# Refining a minibinder against a Myxococcota transcriptional regulatory protein

Target, a transcriptional regulatory protein from Myxococcota (possibly one domain of it): MCREVGRVLDCIGDKWSVLVMRLLAQRSQRFSELRRCISGVSQKMLTATLRKLERNGFITRKVTPTVPARVDYALSALGRDVMVPIDALASWALANQQKVTRARSTYDARASRDTPLARR

Starting minibinder: MSEEDRRIKREHTYGIASDGDTRMAGYARRRGKSLEEQREAVTIARRLAIMLARELFGDLSPEEIAEVVRAAYDDVMRELQ

This is the structural model for those sequences.
Amino acid sequence: MCREVGRVLDCIGDKWSVLVMRLLAQRSQRFSELRRCISGVSQKMLTATLRKLERNGFITRKVTPTVPARVDYALSALGRDVMVPIDALASWALANQQKVTRARSTYDARASRDTPLARR
Amino acid sequence: MSEEDRRIKREHTYGIASDGDTRMAGYARRRGKSLEEQREAVTIARRLAIMLARELFGDLSPEEIAEVVRAAYDDVMRELQ
């Protein structure tokens, strides 16, 4: 089904999801450690990202009932598996960076040129 | 940034780079690519690791990131020889 593939593509196309998975590939980490480590991520954004990753089975969450509760995240086997196509796509993007940049510049120049010339 | 935070972020930078370099060399090898092509894949992965570390750890200097990523690259390339 296109929906099942689309869910995975939406997840791995999200910048925060990929960055979090790369950190968790190193070792399991607590929420506070991830938050402290990732520049500019809000608690709300990190929470949403982790929930999405867990829902897709790419990470696991372990709650230890301390006060306050301790929550640890780890990359699952499925998460490690999906990192291969993610890295391949990222490598393609790097190899084709100039082509993409040129296409964007061409589009932006055309869009600017297509602006009405009412005052010219 | 504290000295401990800097040490932790450098450690993560190394790990991200080493894992990415190793993964891309392995991907190329499984597709039947030559040793030279595997090395090229690692060189591209090195560039990716720098960009990712700059995105993740904006408070590390570009020089620190490059130093750590190069160390990981050198280690992985040594394994491919």

All structures and outcomes here are computed, not measured, with each effect drawn from comparing predicted interfaces.

## Step 1: L56I

L56I leaves the binder with about the same predicted strength. Leu56, in binder helix 2, rests against target Leu19, Leu23 and Ile38, and its backbone hydrogen-bonds to Ser39. Isoleucine keeps all these contacts, suggesting that the patch accepts either hydrophobic shape. The starting sequence remains the working design.

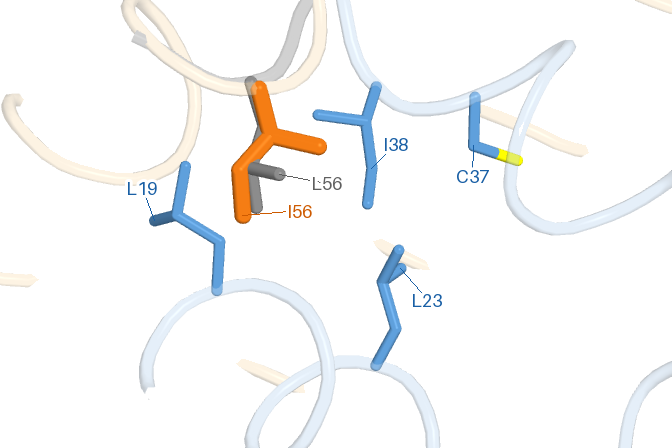
L56I beside target Leu19, Leu23, Cys37 and Ile38, with the old side chain gray, the new one orange and target residues blue. In every panel, a dashed line is a polar contact in that particular model; the text counts only contacts that most of the models share.

## Step 2: R47Q+L48V+F57E

R47Q+L48V+F57E ranks far below the working design in predicted binding. In binder helix 2, Arg47 and Leu48 cover target Leu94, with Leu48 also reaching Ala90, while the loop residue Phe57 lies against target Leu23 and Cys37. The variant cannot be placed reliably. Shorter side chains and a charge on a nonpolar surface could each contribute, and all three replacements are dropped.

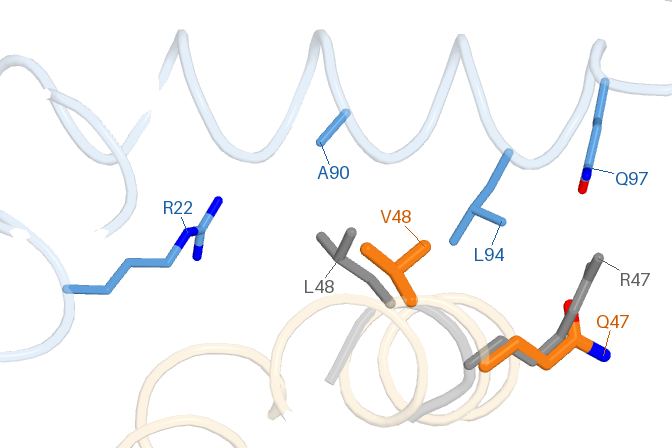
L48V and R47Q, overlaid on the earlier design's pose, near target Arg22, Ala90, Leu94 and Gln97.

## Step 3: H12M+L56A+F57H

For H12M+L56A+F57H, the computed verdict is detrimental. His12, in binder helix 1, joins Leu56 and Phe57 around target Leu23, and also touches Cys37. After the replacements, the binding position is uncertain. A small alanine and a more polar histidine may weaken this cluster, although their effects cannot be separated from that of Met12. None is kept.

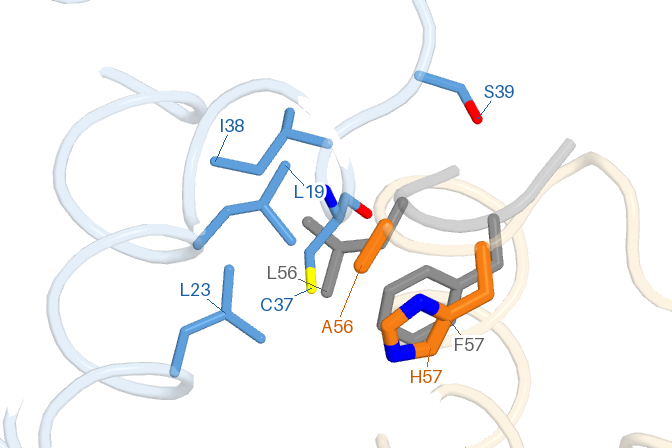
L56A and F57H with target Leu19, Leu23, Cys37, Ile38 and Ser39.

## Step 4: E11A

Carrying E11A, the binder is essentially unchanged in predicted binding. Glu11, in binder helix 1, only grazes target Arg27, and alanine makes no lasting contact. The opposite charges apparently contribute little at this margin. The working design keeps Glu11.

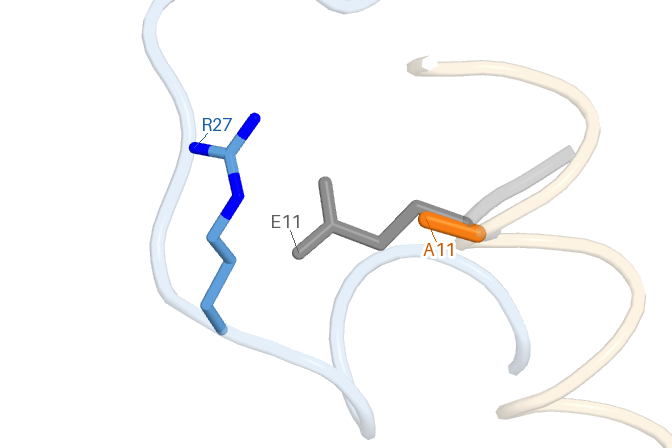
E11A near target Arg27.

## Step 5: E11M

When E11M is applied, binding is expected to persist much as before. Methionine brushes target Arg27 as lightly as glutamate does. With acidic, small and long nonpolar side chains performing alike, binder position 11 appears peripheral, and Glu11 stays.

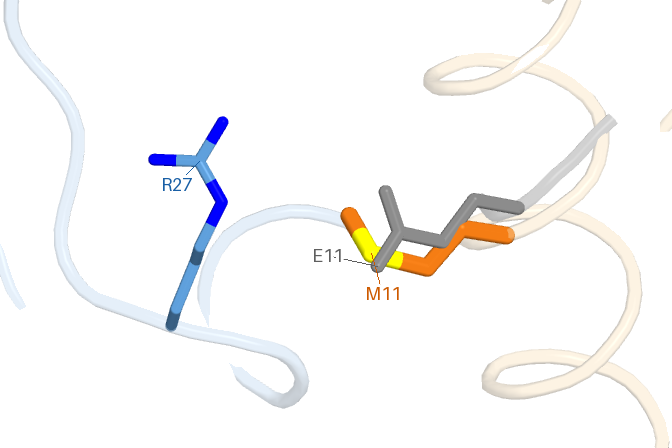
E11M near target Arg27.

## Step 6: L56E

The L56E variant is predicted to bind less strongly than the working design and has no dependable docked arrangement. A carboxylate replaces the binder leucine that meets target Leu19, Leu23 and Ile38. Since isoleucine is tolerated, the likely cost is stripping water from a charge that this hydrophobic patch cannot compensate. Leu56 is retained.

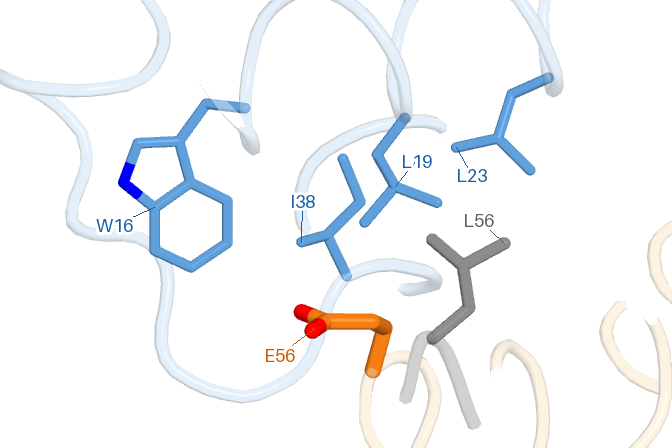
L56E with target Trp16, Leu19, Leu23 and Ile38.

## Step 7: H12F

H12F makes the binder stronger in the prediction. Binder His12 touches target Leu23 and Cys37; phenylalanine keeps both and extends to Gln26, Arg27 and Gln29. The larger, nonpolar ring probably covers more surface, including the hydrocarbon portions of these polar side chains. H12F enters the working design.

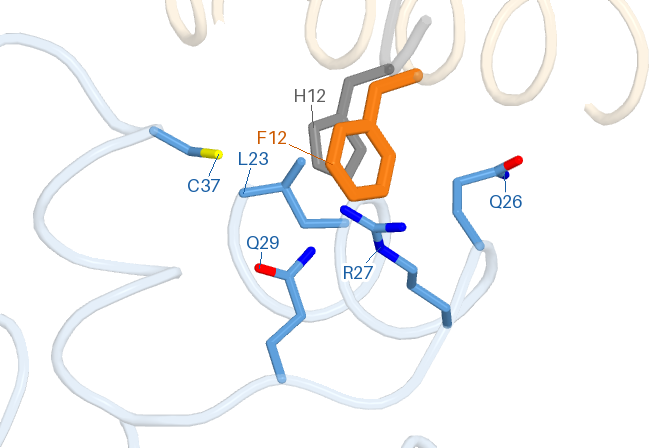
H12F among target Leu23, Gln26, Arg27, Gln29 and Cys37.

## Step 8: F12P+R23H+E55K

Modelling places F12P+R23H+E55K far below the working design, with no trustworthy bound structure. The replacements remove the Phe12 ring and the binder's partners in two salt bridges: Arg23 (helix 1) with target Asp87, and Glu55 (helix 2) with target Lys15. Proline may also distort helix 1, and Lys55 may repel Lys15. The causes cannot be separated, and the set is discarded.

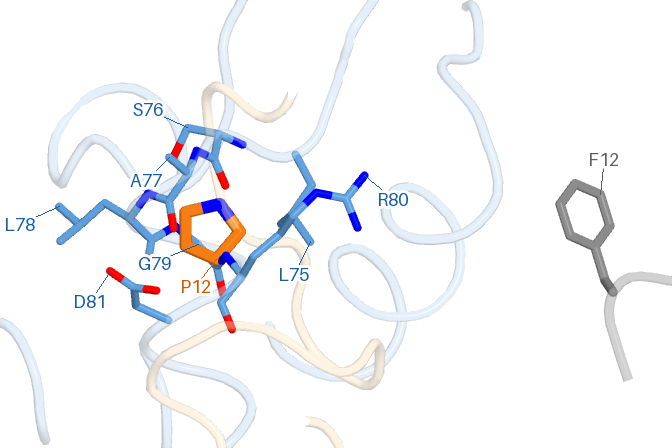
F12P, overlaid on the earlier design's pose, with target residues Leu75 through Asp81.

## Step 9: G15S+I44Q+G58L

The predicted effect of G15S+I44Q+G58L is strongly detrimental, and the variant's placement is unresolved. Beforehand, binder Gly15 in helix 1 skims target Gln26, Ile44 in helix 2 sits against target Ser91 and Leu94, and the loop backbone at Gly58 hydrogen-bonds to target Ser39. Crowding at either glycine or lost hydrophobic contact at position 44 could be responsible. The working design is unchanged.

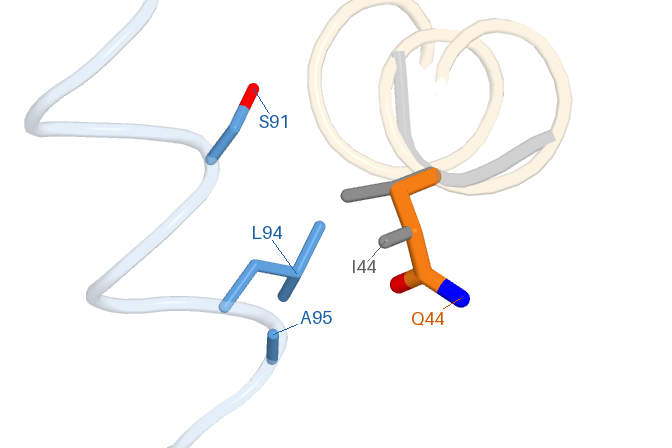
I44Q, overlaid on the earlier design's pose, near target Ser91, Leu94 and Ala95.

## Step 10: R23V

With R23V, the binder is impaired in predicted binding. Binder Arg23 lies along target Met83 and Val84 and forms a salt bridge with Asp87, whereas valine only just reaches Asp87. Arginine's length and charge seem to outweigh any repulsion from nearby target Arg22, so it stays.

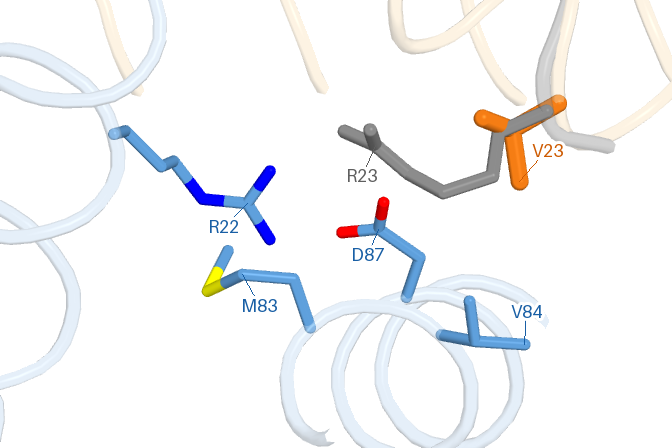
R23V with target Arg22, Met83, Val84 and Asp87.

## Step 11: D19L

When D19L is applied, binding is expected to weaken sharply. Asp19, in binder helix 1, hydrogen-bonds to target Gln26; leucine instead presses against Ala25 and Gln26. Binder Phe12 loses contact with target Arg27 and binder Ile16 with Gln26, although binder Asp5 gains contact with target Arg36. A bulkier, uncharged residue may unsettle this helix's fit. Asp19 is retained.

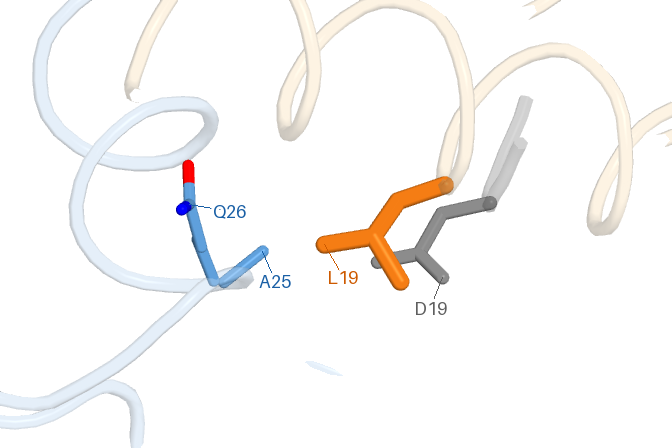
D19L beside target Ala25 and Gln26.

## Step 12: L52D

The L52D variant is predicted to bind far more strongly than the working design. Leu52, in binder helix 2, lies against target Arg22 without answering its charge. Aspartate keeps that contact, adds a salt bridge and touches target Leu19, while binder Leu48 gains contact with target Leu94. Charge pairing probably drives the improvement, perhaps also easing repulsion between target Arg22 and binder Arg23. L52D joins H12F in the working design.

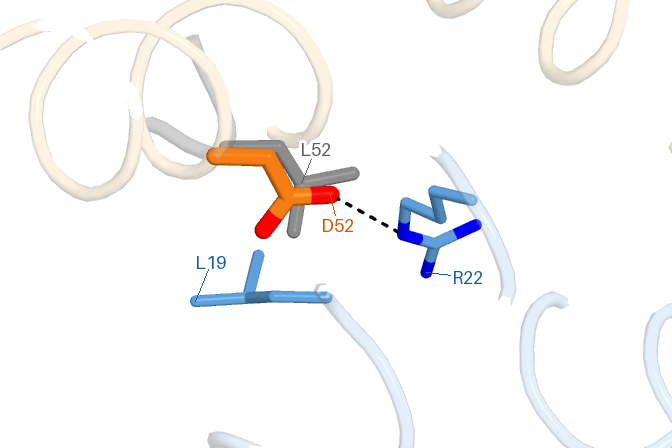
L52D beside target Leu19 and Arg22.

## Step 13: M24K

M24K yields a weaker binder in the model. Met24, in binder helix 1, rests on target Asp87 and Ala88. Lysine hydrogen-bonds to target Ser91 instead of pairing with Asp87. Binder Arg23 also loses contact with target Met83 and Val84, and binder Tyr27 with Val84. The new bond apparently cannot repay the lost packing, so Met24 stays.

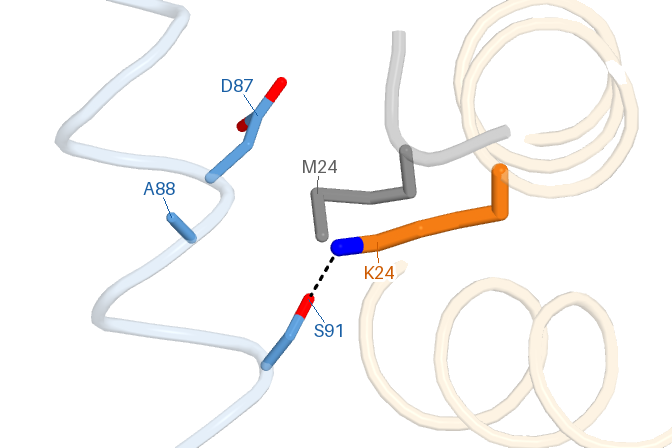
M24K with target Asp87, Ala88 and Ser91.

## Step 14: I8E

I8E ranks level with the working design in predicted binding. Ile8, in binder helix 1, scarcely meets target Arg27. Glutamate forms salt bridges with Arg27 and Arg36, and binder Phe12 gains contact with target Gln29. The contacts do not explain the flat result, though water may compete for these charges. I8E is not adopted.

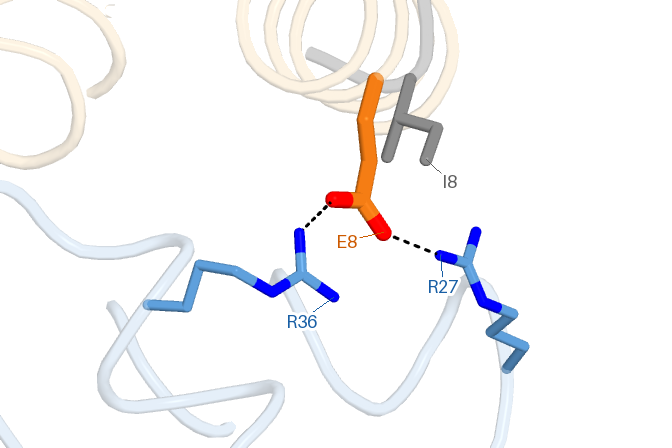
I8E with target Arg27 and Arg36.

## Step 15: K9Q+D19Q+L56M

For K9Q+D19Q+L56M, the computed verdict is heavily unfavorable. Binder position 9, in helix 1, still grazes target Arg36 and Cys37. Gln19 keeps the hydrogen bond to target Gln26 and adds contact with Ala25, while Met56 loses target Ile38. Elsewhere, binder Tyr27 and Arg47 leave target Val84 and Leu94, respectively, while binder Phe12 and Met24 reach target Gln29 and Ser91.

The shared result with D19L hints that position 19 needs small size or negative charge as well as hydrogen bonding, but Gln19 is not tested alone. Nothing is carried forward.

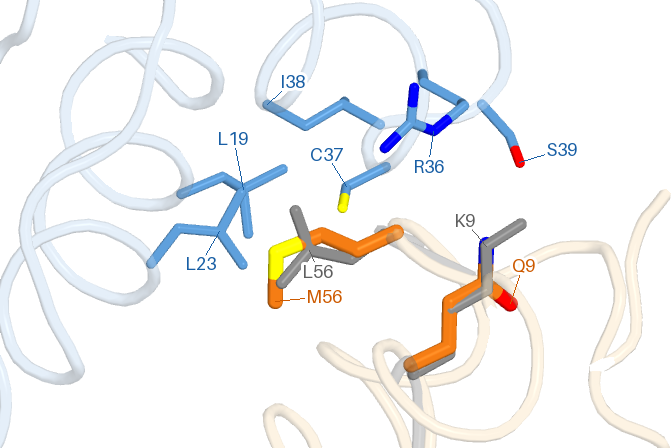
L56M and K9Q with target Leu19, Leu23, Arg36, Cys37, Ile38 and Ser39.

## Step 16: I8T+D21M+R70K

Carrying I8T+D21M+R70K, the binder is improved in predicted binding. Thr8 skims target Arg27 as isoleucine does, and binder positions 21 (helix 1) and 70 (helix 3) make no persistent target contact before or after. Binder Phe12 gains contact with target Gln29, while binder Asp52 loses packing against target Arg22 but keeps the salt bridge. These shifts do not explain the gain or single out a replacement. All three enter the working design.

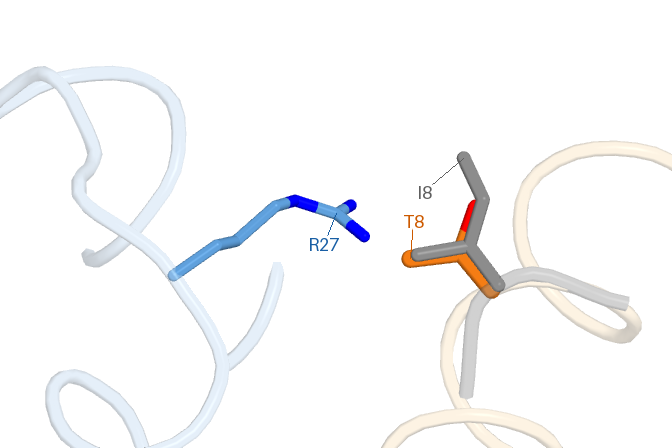
I8T near target Arg27.

## Step 17: D52E

When D52E is applied, predicted binding should hold steady. Glutamate preserves the contact with target Leu19 and the salt bridge to Arg22, and adds packing against Arg22. Binder Asp59 gains a hydrogen bond to target Ser39, while binder Arg23 loses target Val84. Charge thus appears more important than length at position 52. Asp52 stays.

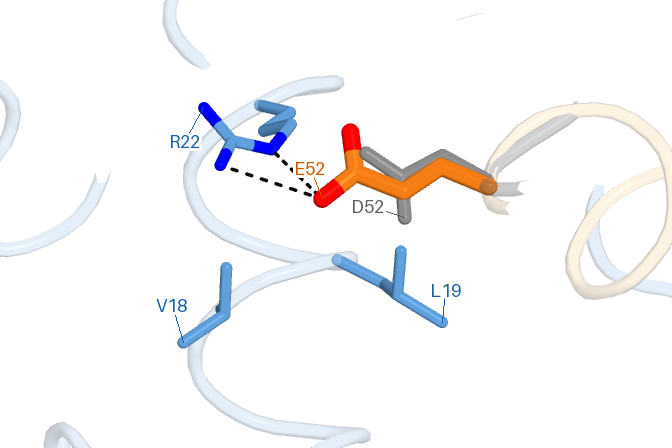
D52E with target Val18, Leu19 and Arg22.

## Step 18: D5E

The D5E variant is predicted to bind about as strongly as the working design. Asp5, early in binder helix 1, forms a salt bridge with target Arg36, which glutamate merely brushes. Binder Asp52 regains packing against target Arg22, and binder Glu55 loses contact with target Leu19. The Arg36 bridge seems dispensable, but the working design keeps Asp5.

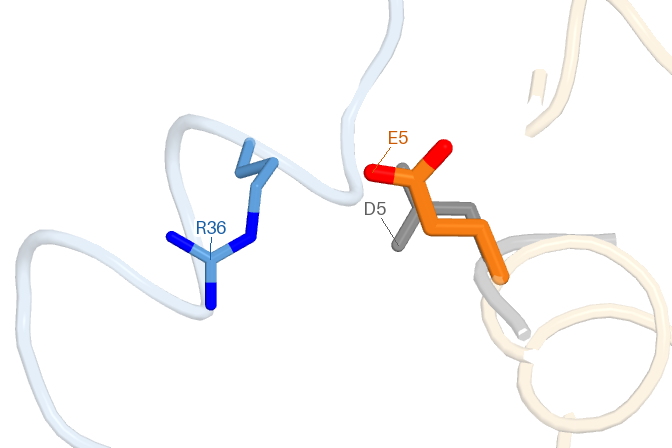
D5E near target Arg36.

## The final design and what the target favors

The best design carries I8T+H12F+D21M+L52D+R70K. Its predicted binding is far better than that of the starting sequence, and its interface is modelled with confidence.

Final minibinder: MSEEDRRTKREFTYGIASDGMTRMAGYARRRGKSLEEQREAVTIARRLAIMDARELFGDLSPEEIAEVVKAAYDDVMRELQ

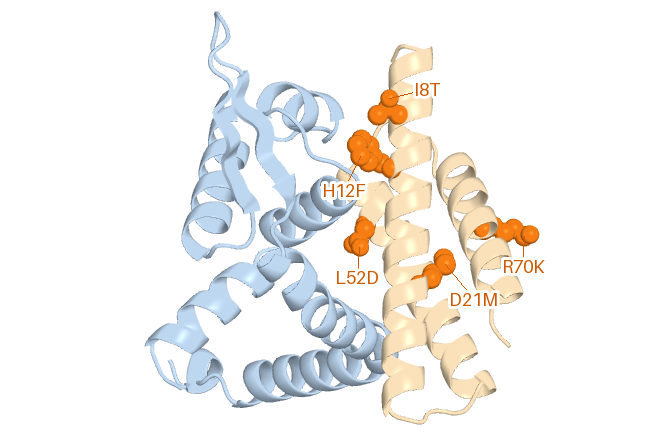
The final complex, with the target pale blue, the binder pale orange and side chains that differ from the start shown as orange spheres.

The predictions favor hydrophobic coverage around target Leu19, Leu23, Cys37 and Ile38, with phenylalanine at binder position 12 and leucine or isoleucine at 56. Binder Phe57 completes this cluster. On the target's other contact surface, binder Met24 and Tyr27 cover Val84 and Ala88 between them, while binder Ile44, Arg47, Leu48 and Met51 gather around target Leu94. Of these residues, only Met24 is tested alone.

The favored polar contacts are specific: aspartate or glutamate at binder position 52 for target Arg22, arginine at 23 for target Asp87, and aspartate at 19 for target Gln26. Binder Glu55 also pairs with target Lys15, although its contribution is not isolated. Charge pairing with target Arg27 and Arg36 from binder positions 5, 8 and 11 appears to add little.

The predictions disfavor glutamate in the hydrophobic patch at binder position 56, lysine at 24, a short nonpolar side chain at 23 and a bulky nonpolar one at 19. The combined replacements also suggest caution with proline in helix 1 and with side chains added at binder Gly15 and Gly58, whose backbones hydrogen-bond to the target.